# Mutations in a nanobody designed against a HicA family toxin

The target was a bacterial HicA family toxin from a type II toxin-antitoxin system. Its binding site spanned strands bearing hydrophobic side chains, a neighboring helical surface and loops with basic residues. All structures and outcomes here were computed, with no affinity measurements behind them.

Target sequence: MKLPVVSSADVERVLKKTGFKYAPKRERGSHKAFYKEESGKKRLVIVPERKSIPKGTLMAILEQAGLSREEFIEILKR

Starting nanobody: QVQLVESGGGLVQAGGSLRLSCAASGFTISSSVMHWYRQAPGKEREWVAAIIPSDGDTHYADSVKGRFTISRDNAKNTVYLQMNSLKPEDTAVYYCNVQPLDSDRDGGNYWGQGTQVTVSS

Modelled complex:
Amino acid sequence: MKLPVVSSADVERVLKKTGFKYAPKRERGSHKAFYKEESGKKRLVIVPERKSIPKGTLMAILEQAGLSREEFIEILKR
Amino acid sequence: QVQLVESGGGLVQAGGSLRLSCAASGFTISSSVMHWYRQAPGKEREWVAAIIPSDGDTHYADSVKGRFTISRDNAKNTVYLQMNSLKPEDTAVYYCNVQPLDSDRDGGNYWGQGTQVTVSS
Repeated sequence: MKLPVVSSADVERVLKKTGFKYAPKRERGSHKAFYKEESGKKRLVIVPERKSIPKGTLMAILEQAGLSREEFIEILKR
Repeated sequence: QVQLVESGGGLVQAGGSLRLSCAASGFTISSSVMHWYRQAPGKEREWVAAIIPSDGDTHYADSVKGRFTISRDNAKNTVYLQMNSLKPEDTAVYYCNVQPLDSDRDGGNYWGQGTQVTVSS
């Protein structure tokens, strides 16, 4: 199944739907950090602000988020 | 070709310290998010720390905050994890990971082979 072309806003929406929360940061920048706690463990995902997320970057984001390609696409459609 | 090589692991007594190194080649670490993960036997791989490229901001898992420090040396293209006040619970294989921020390559993650840290009581 091919990865769709998505924006950082699309990725952030999927992250929120899977339980990630935006982590506050003290500096200006184009990257946002998202945290999720699961079974006493924390996941961190960094999302660059982009209109179109490069495919390799998206794959890295999904792995860090613990999402399969199929899960991402299914949640994106919601 | 991207390679990540971890070193600095070993056997240490509880309360001790170790410094892990991750030497990177095939890309410049200053433009990527660098992570440390760990995996204890029979457990899922667990995120430990990250360092962000442009602002150098750092993030830590709650279990290591205040004890571990991630840093980088851009001239050596190397990331470090300083681990202080080590506990038996920190026993794991430690992995370096690069999260590219601008890559169209399929399979976008790169992992090192890992380095064993064993903390005895």

Numbering runs sequentially along each chain, without an antibody scheme. Residues belong to the nanobody unless assigned to the target. Each mutant was built on the running best, initially the starting design.

## Ile52 to Ser, Asp55 to Leu and Arg105 to Ser

Relative to the running best, these mutations were predicted to strongly disfavor complex formation. In CDR2, Ile52 had packed against target Ile46 and Asp55 had lain near the like-charged target Glu27, while Arg105 in CDR3 had bonded to target Gly56 backbone to backbone. The mutant could not be placed reliably. Lost hydrophobic packing was a plausible, though unisolated, cause.

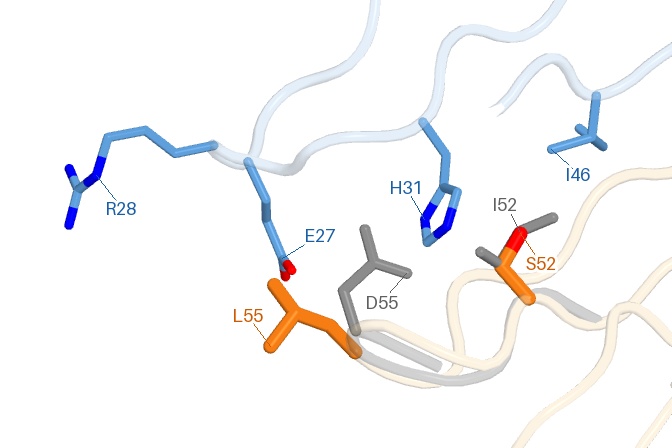
Ile52 to Ser and Asp55 to Leu, overlaid on the earlier pose near target Glu27 and Ile46, with old side chains gray, new ones orange and target residues blue. These views use one predicted model apiece and draw its polar contacts as dashes; the description keeps to bonds found in a majority of the models.

## Val33 to Asp, Ser54 to Asn and Asp104 to Asn

This mutant's predicted binding was far inferior to that of the running best, and no dependable pose emerged. Ser54 and Asp104 had made little or no contact, but Val33 in CDR1 had rested on target Ile46. A carboxylate would probably be costly against that nonpolar surface.

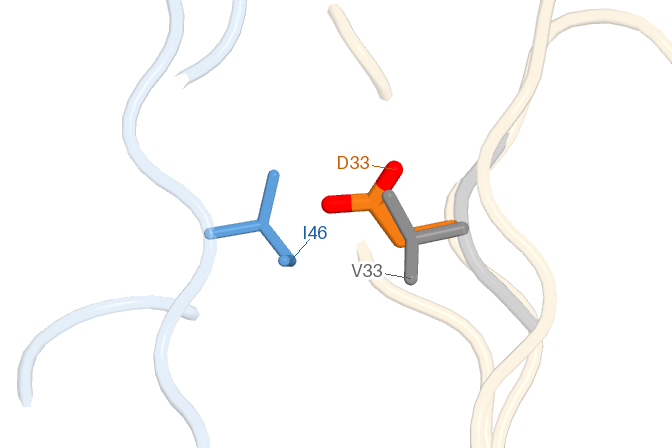
Val33 to Asp, overlaid on the earlier pose beside target Ile46.

## Asp57 to Glu

With this CDR2 mutation, predicted binding remained essentially unchanged. Aspartate had only grazed target Lys25, whereas the longer glutamate packed against it and formed a salt bridge. Competition from water may have limited that pairing's value.

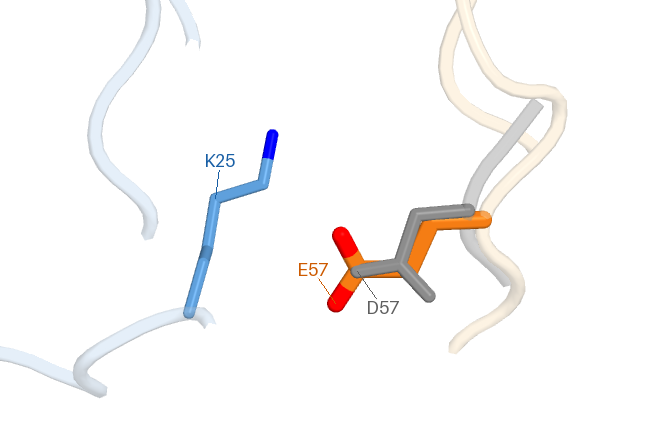
Asp57 to Glu beside target Lys25.

## Gly108 to Trp

This CDR3 mutation appeared to leave modelled complex formation unaffected. Glycine had brushed target Gly56, Met59 and Ala60, and tryptophan found no lasting partner, so its bulk apparently went unused.

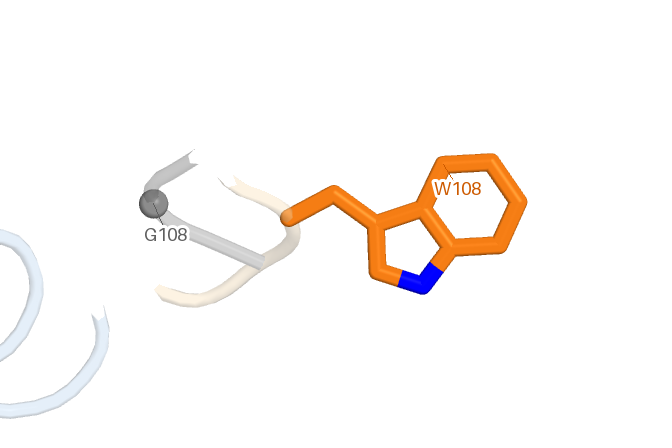
Gly108 to Trp, with the earlier binder overlaid on the new pose and no target residue close enough to draw.

## Tyr110 to Arg

Set against the running best, this mutant had superior predicted binding. Tyrosine in CDR3 had lacked a stable contact, but arginine packed on target Ala60 and formed a salt bridge with target Glu63, which Asn109 released. A long cationic side chain seemed to suit this acidic spot better than a neutral amide. The mutant became the running best.

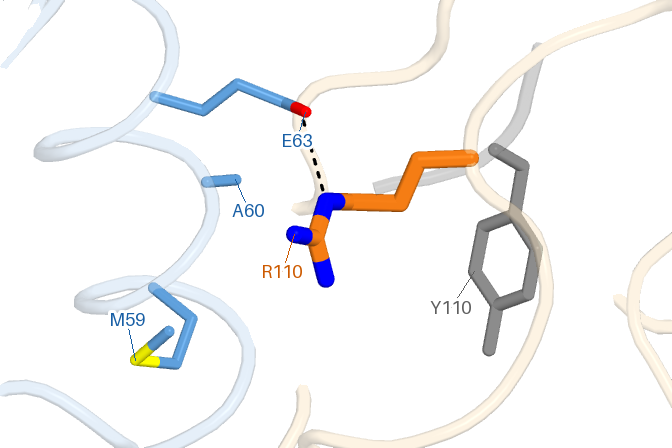
Tyr110 to Arg near target Met59, Ala60 and Glu63.

## Asp55 to Asn and Ser103 to Phe

With this pair, predicted binding deteriorated. Position 55 stayed marginal, and Phe103 in CDR3 kept serine's backbone hydrogen bonds to target Gly56 and Thr57. Lys65 approached the like-charged target Lys42. The ring may have fitted the tight turn poorly, but the contacts gave no clear explanation.

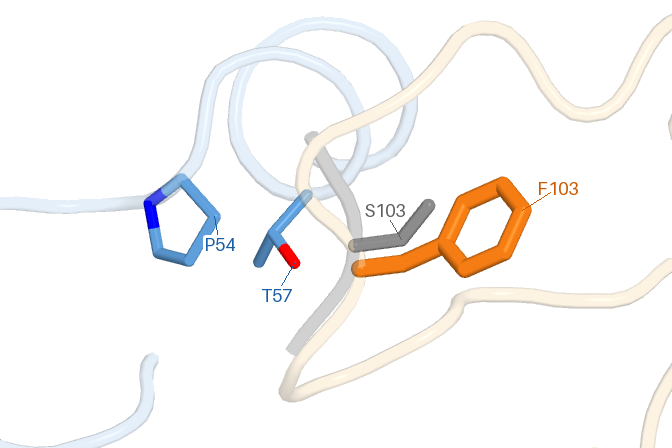
Ser103 to Phe near target Pro54 and Thr57.

## Val33 to Tyr, Asp102 to His and Asp104 to Val

These mutations were predicted to disfavor complex formation heavily, and the pose became uncertain. Tyrosine may have crowded target Ile46, where valine had fitted. Histidine also removed the charge with which Asp102 in CDR3 had paired with target Arg50. Neither effect could be separated from the change at the peripheral position 104.

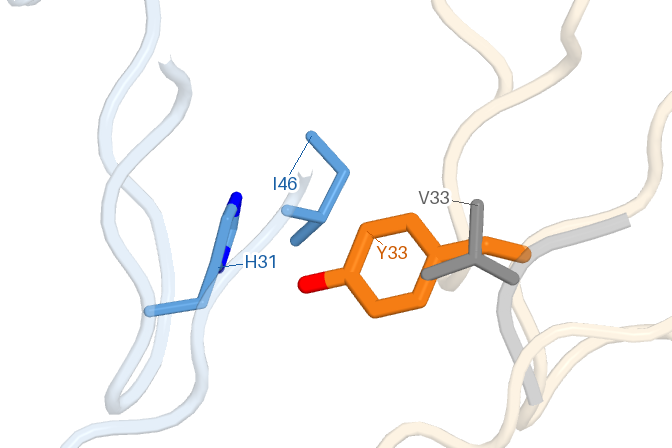
Val33 to Tyr near target His31 and Ile46.

## Ser54 to Arg, Asp104 to Thr and Asp106 to Glu

This mutant surpassed the running best in predicted binding. Arg54 remained free and Thr104 marginal. Asp106 in CDR3 had packed only on target Lys55, whereas glutamate also reached target Leu3 and Met59 and formed a salt bridge with target Arg69. Framework Glu46 additionally paired with target Lys41. The extra reach at 106 offered the likeliest explanation, although it was not tested alone. All three mutations were carried forward.

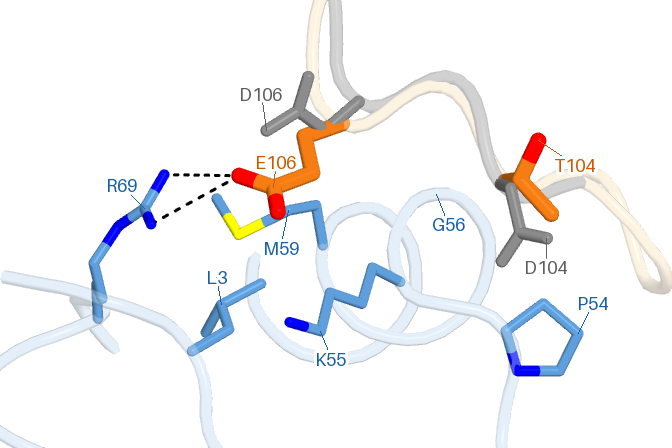
Asp106 to Glu and Asp104 to Thr near target Leu3, Lys55, Met59 and Arg69.

## Asp57 to Glu and Arg105 to Lys

Here predicted binding held steady. Glu57 made no persistent contact this time, where aspartate had skimmed target Lys25 and Arg26, suggesting that its earlier salt bridge was easily lost. Lysine, like arginine, merely grazed target Gly56.

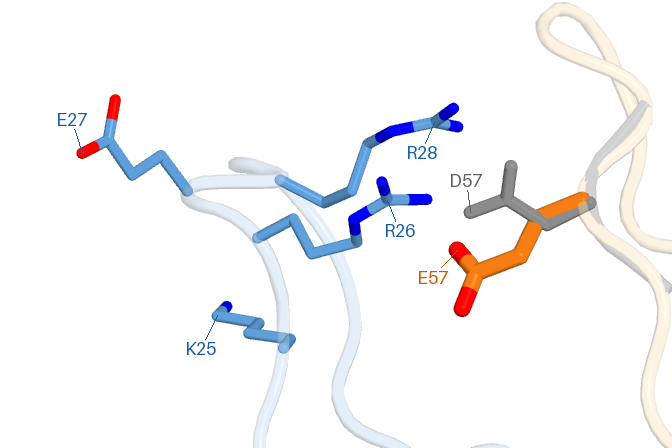
Asp57 to Glu near target Lys25, Arg26, Glu27 and Arg28.

## Arg105 to Lys and Gly108 to Asn

These mutations seemed to have little effect on modelled complex formation. Lys105 again stayed at the margin, and position 108 was unengaged before and after. Asp57 gained a salt bridge with target Lys25, without evident benefit.

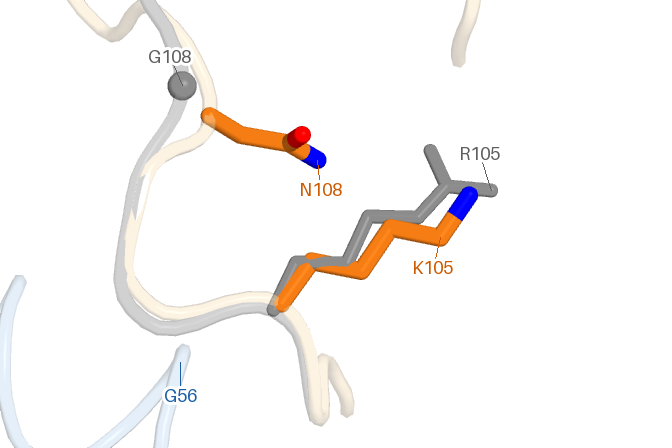
Arg105 to Lys and Gly108 to Asn near target Gly56.

## Asp57 to Glu and Asn97 to Gly

This mutant's predicted binding fell far below that of the running best. Glu57 paired with target Lys25, but glycine abolished the hydrogen bond from Asn97 in CDR3 to target Gln64. Framework Tyr37 also lost its bond to that glutamine, although His35 and Gln99 gained bonds there, and Asp102 lost target Arg50. Since Glu57 had twice been tolerated, removing Asn97 probably unsettled this polar network.

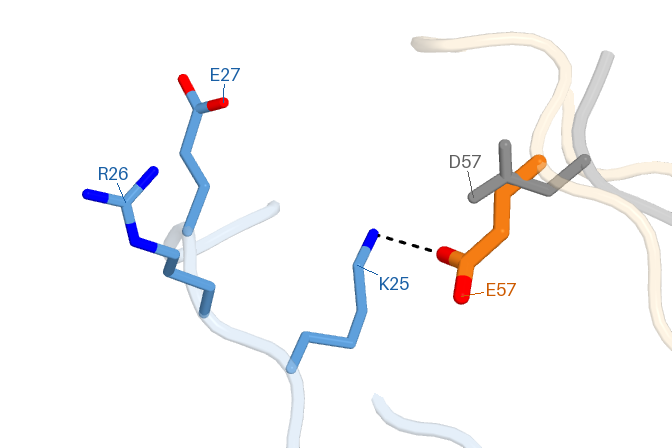
Asp57 to Glu near target Lys25, Arg26 and Glu27.

## Val33 to Leu and Ser103 to Gly

With this pair, predicted binding deteriorated sharply, leaving no trustworthy pose. Leucine may have been too large for valine's place against target Ile46. Glycine may instead, or also, have loosened the turn in which Ser103 had bonded to target Gly56 and Thr57.

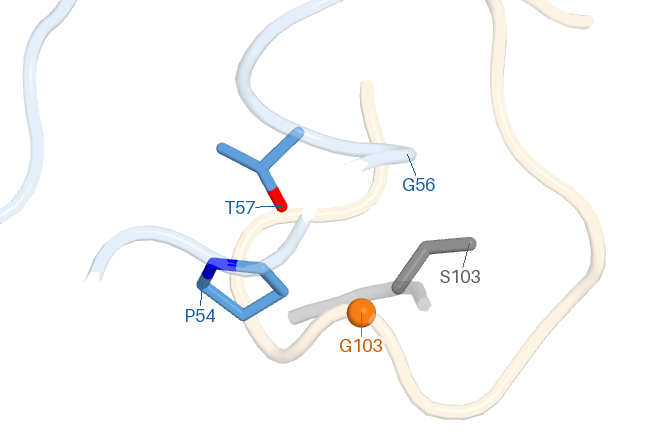
Ser103 to Gly near target Pro54, Gly56 and Thr57.

## Asp55 to Ser and Asp102 to Glu

Complex formation was predicted to be largely unaffected by these mutations. Position 55 remained peripheral. Glu102 preserved the salt bridge with target Arg50 and the backbone bond to target Thr57, although Pro100 lost its own bond to that threonine. Charge apparently mattered more than length at 102.

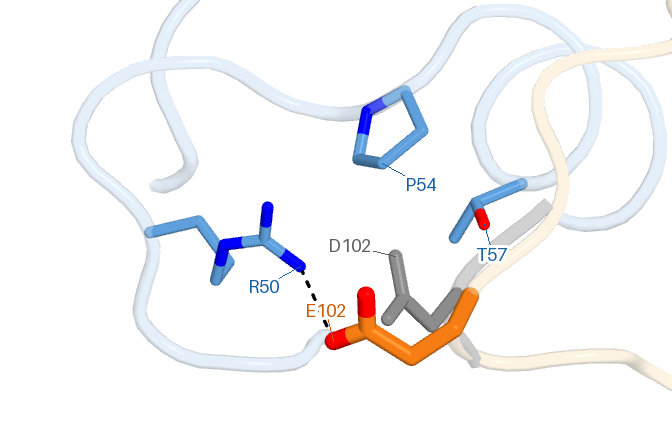
Asp102 to Glu near target Arg50, Pro54 and Thr57.

## Ser30 to Arg, Asp57 to Ser and Arg110 to Tyr

This mutant was markedly inferior in predicted binding. Position 30 in CDR1 stayed unengaged and position 57 marginal. Restoring tyrosine removed the contacts of Arg110 with target Ala60 and Glu63, while Glu106 slipped from target Leu3 and Met59. Asn109 returned to target Glu63, apparently without compensating. The reversal agreed with arginine's earlier benefit, though the other mutations may have contributed.

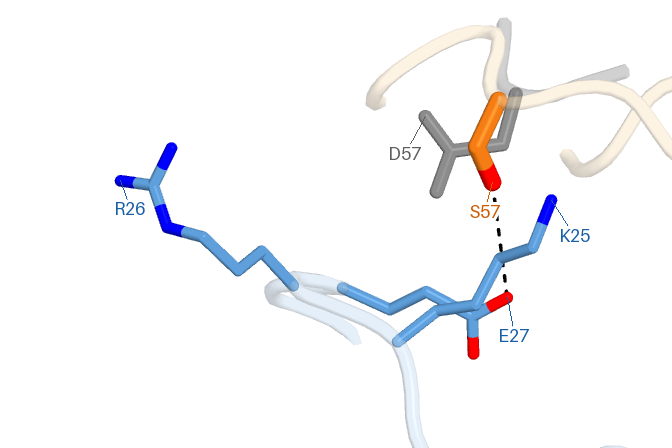
Asp57 to Ser near target Lys25, Arg26 and Glu27.

## Pro53 to Ser and Arg105 to Lys

With these mutations, predicted binding improved, and both were retained in a new running best. Neither proline nor serine at 53 in CDR2 held a target contact, and position 105 still only brushed target Gly56, so the contacts did not explain the gain. Lys105 had appeared in two neutral mutants, which hinted at an effect of Ser53 on loop shape.

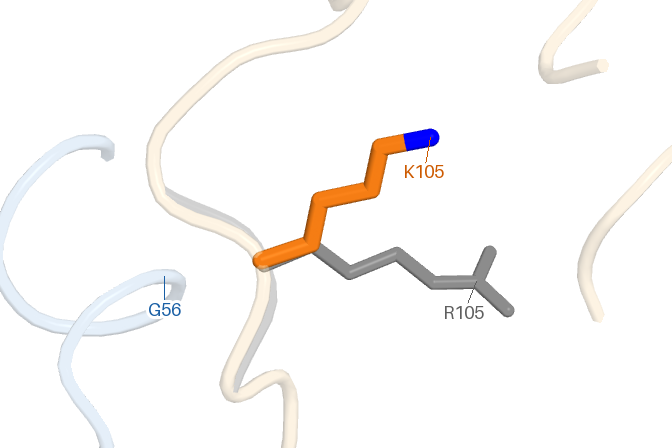
Arg105 to Lys beside target Gly56.

## His35 to Gln, Asp57 to Trp and His59 to Trp

These mutations were predicted to disfavor complex formation. In CDR1, Gln35 largely gave up histidine's packing on target Gln64. In CDR2, Trp57 traded a salt bridge with target Arg26 for packing along that loop. Trp59 spread over target Lys25, Ala33, Leu44 and Ile46 but lost histidine's hydrogen bond to target Tyr35. Broader packing seemingly failed to repay the specific contacts lost.

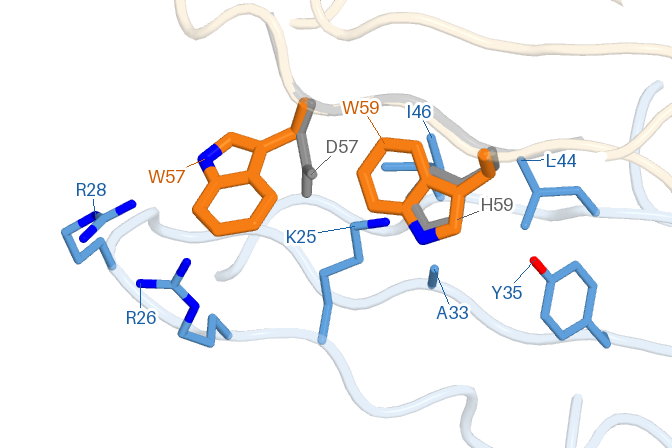
His59 to Trp and Asp57 to Trp near target Lys25, Arg26, Tyr35, Leu44 and Ile46.

## Pro100 to Lys and Ser103 to Leu

This mutant's predicted binding was much poorer than that of the running best. Lys100 kept the backbone bond to target Thr57 but lost proline's packing on target Ala60, and Leu103 lost the backbone bond to target Gly56. Leu101 and Glu106 also shed packing, suggesting a wider distortion of CDR3.

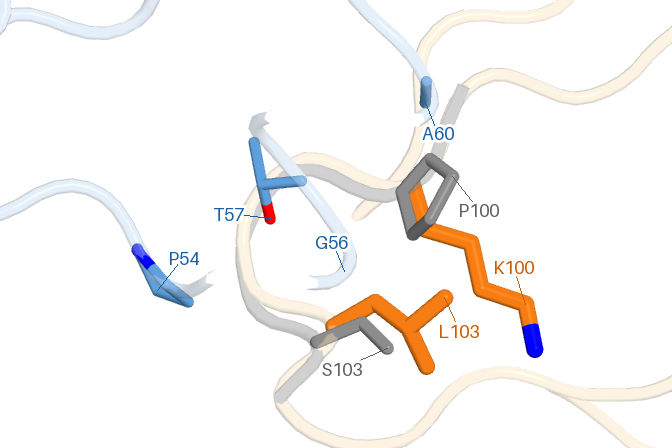
Ser103 to Leu and Pro100 to Lys near target Gly56, Thr57 and Ala60.

## The final design and the target's preferences

The best design combined Pro53 to Ser, Ser54 to Arg, Asp104 to Thr, Arg105 to Lys, Asp106 to Glu and Tyr110 to Arg. It was predicted to bind far better than the starting nanobody, with a confidently modelled interface.

Final sequence: QVQLVESGGGLVQAGGSLRLSCAASGFTISSSVMHWYRQAPGKEREWVAAIISRDGDTHYADSVKGRFTISRDNAKNTVYLQMNSLKPEDTAVYYCNVQPLDSTKEGGNRWGQGTQVTVSS

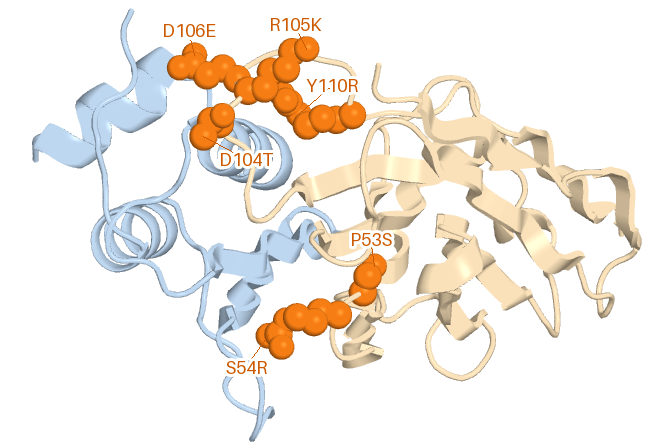
The final complex, with the target pale blue, the nanobody pale orange and side chains differing from the start as orange spheres.

The predictions favored compact hydrophobic side chains, Val33 and Ile52, against target Ile46, with Trp47 and His59 covering target Tyr35 and Leu44. They favored polar partners for target Gln64, notably Asn97 and Tyr37, and a CDR3 turn in which Pro100, Leu101 and the small Ser103 presented their backbone to target Thr57. The preferred charges were arginine at 110 for target Glu63, glutamate at 106 for target Arg69 and either acid at 102 for target Arg50.

Extra bulk at 108 and a longer acid at 57 offered no predicted gain. Every mutant altering Val33, Ile52, Asn97, Pro100 or Ser103 fared worse, though always alongside other mutations, so the predictions favored leaving those residues intact.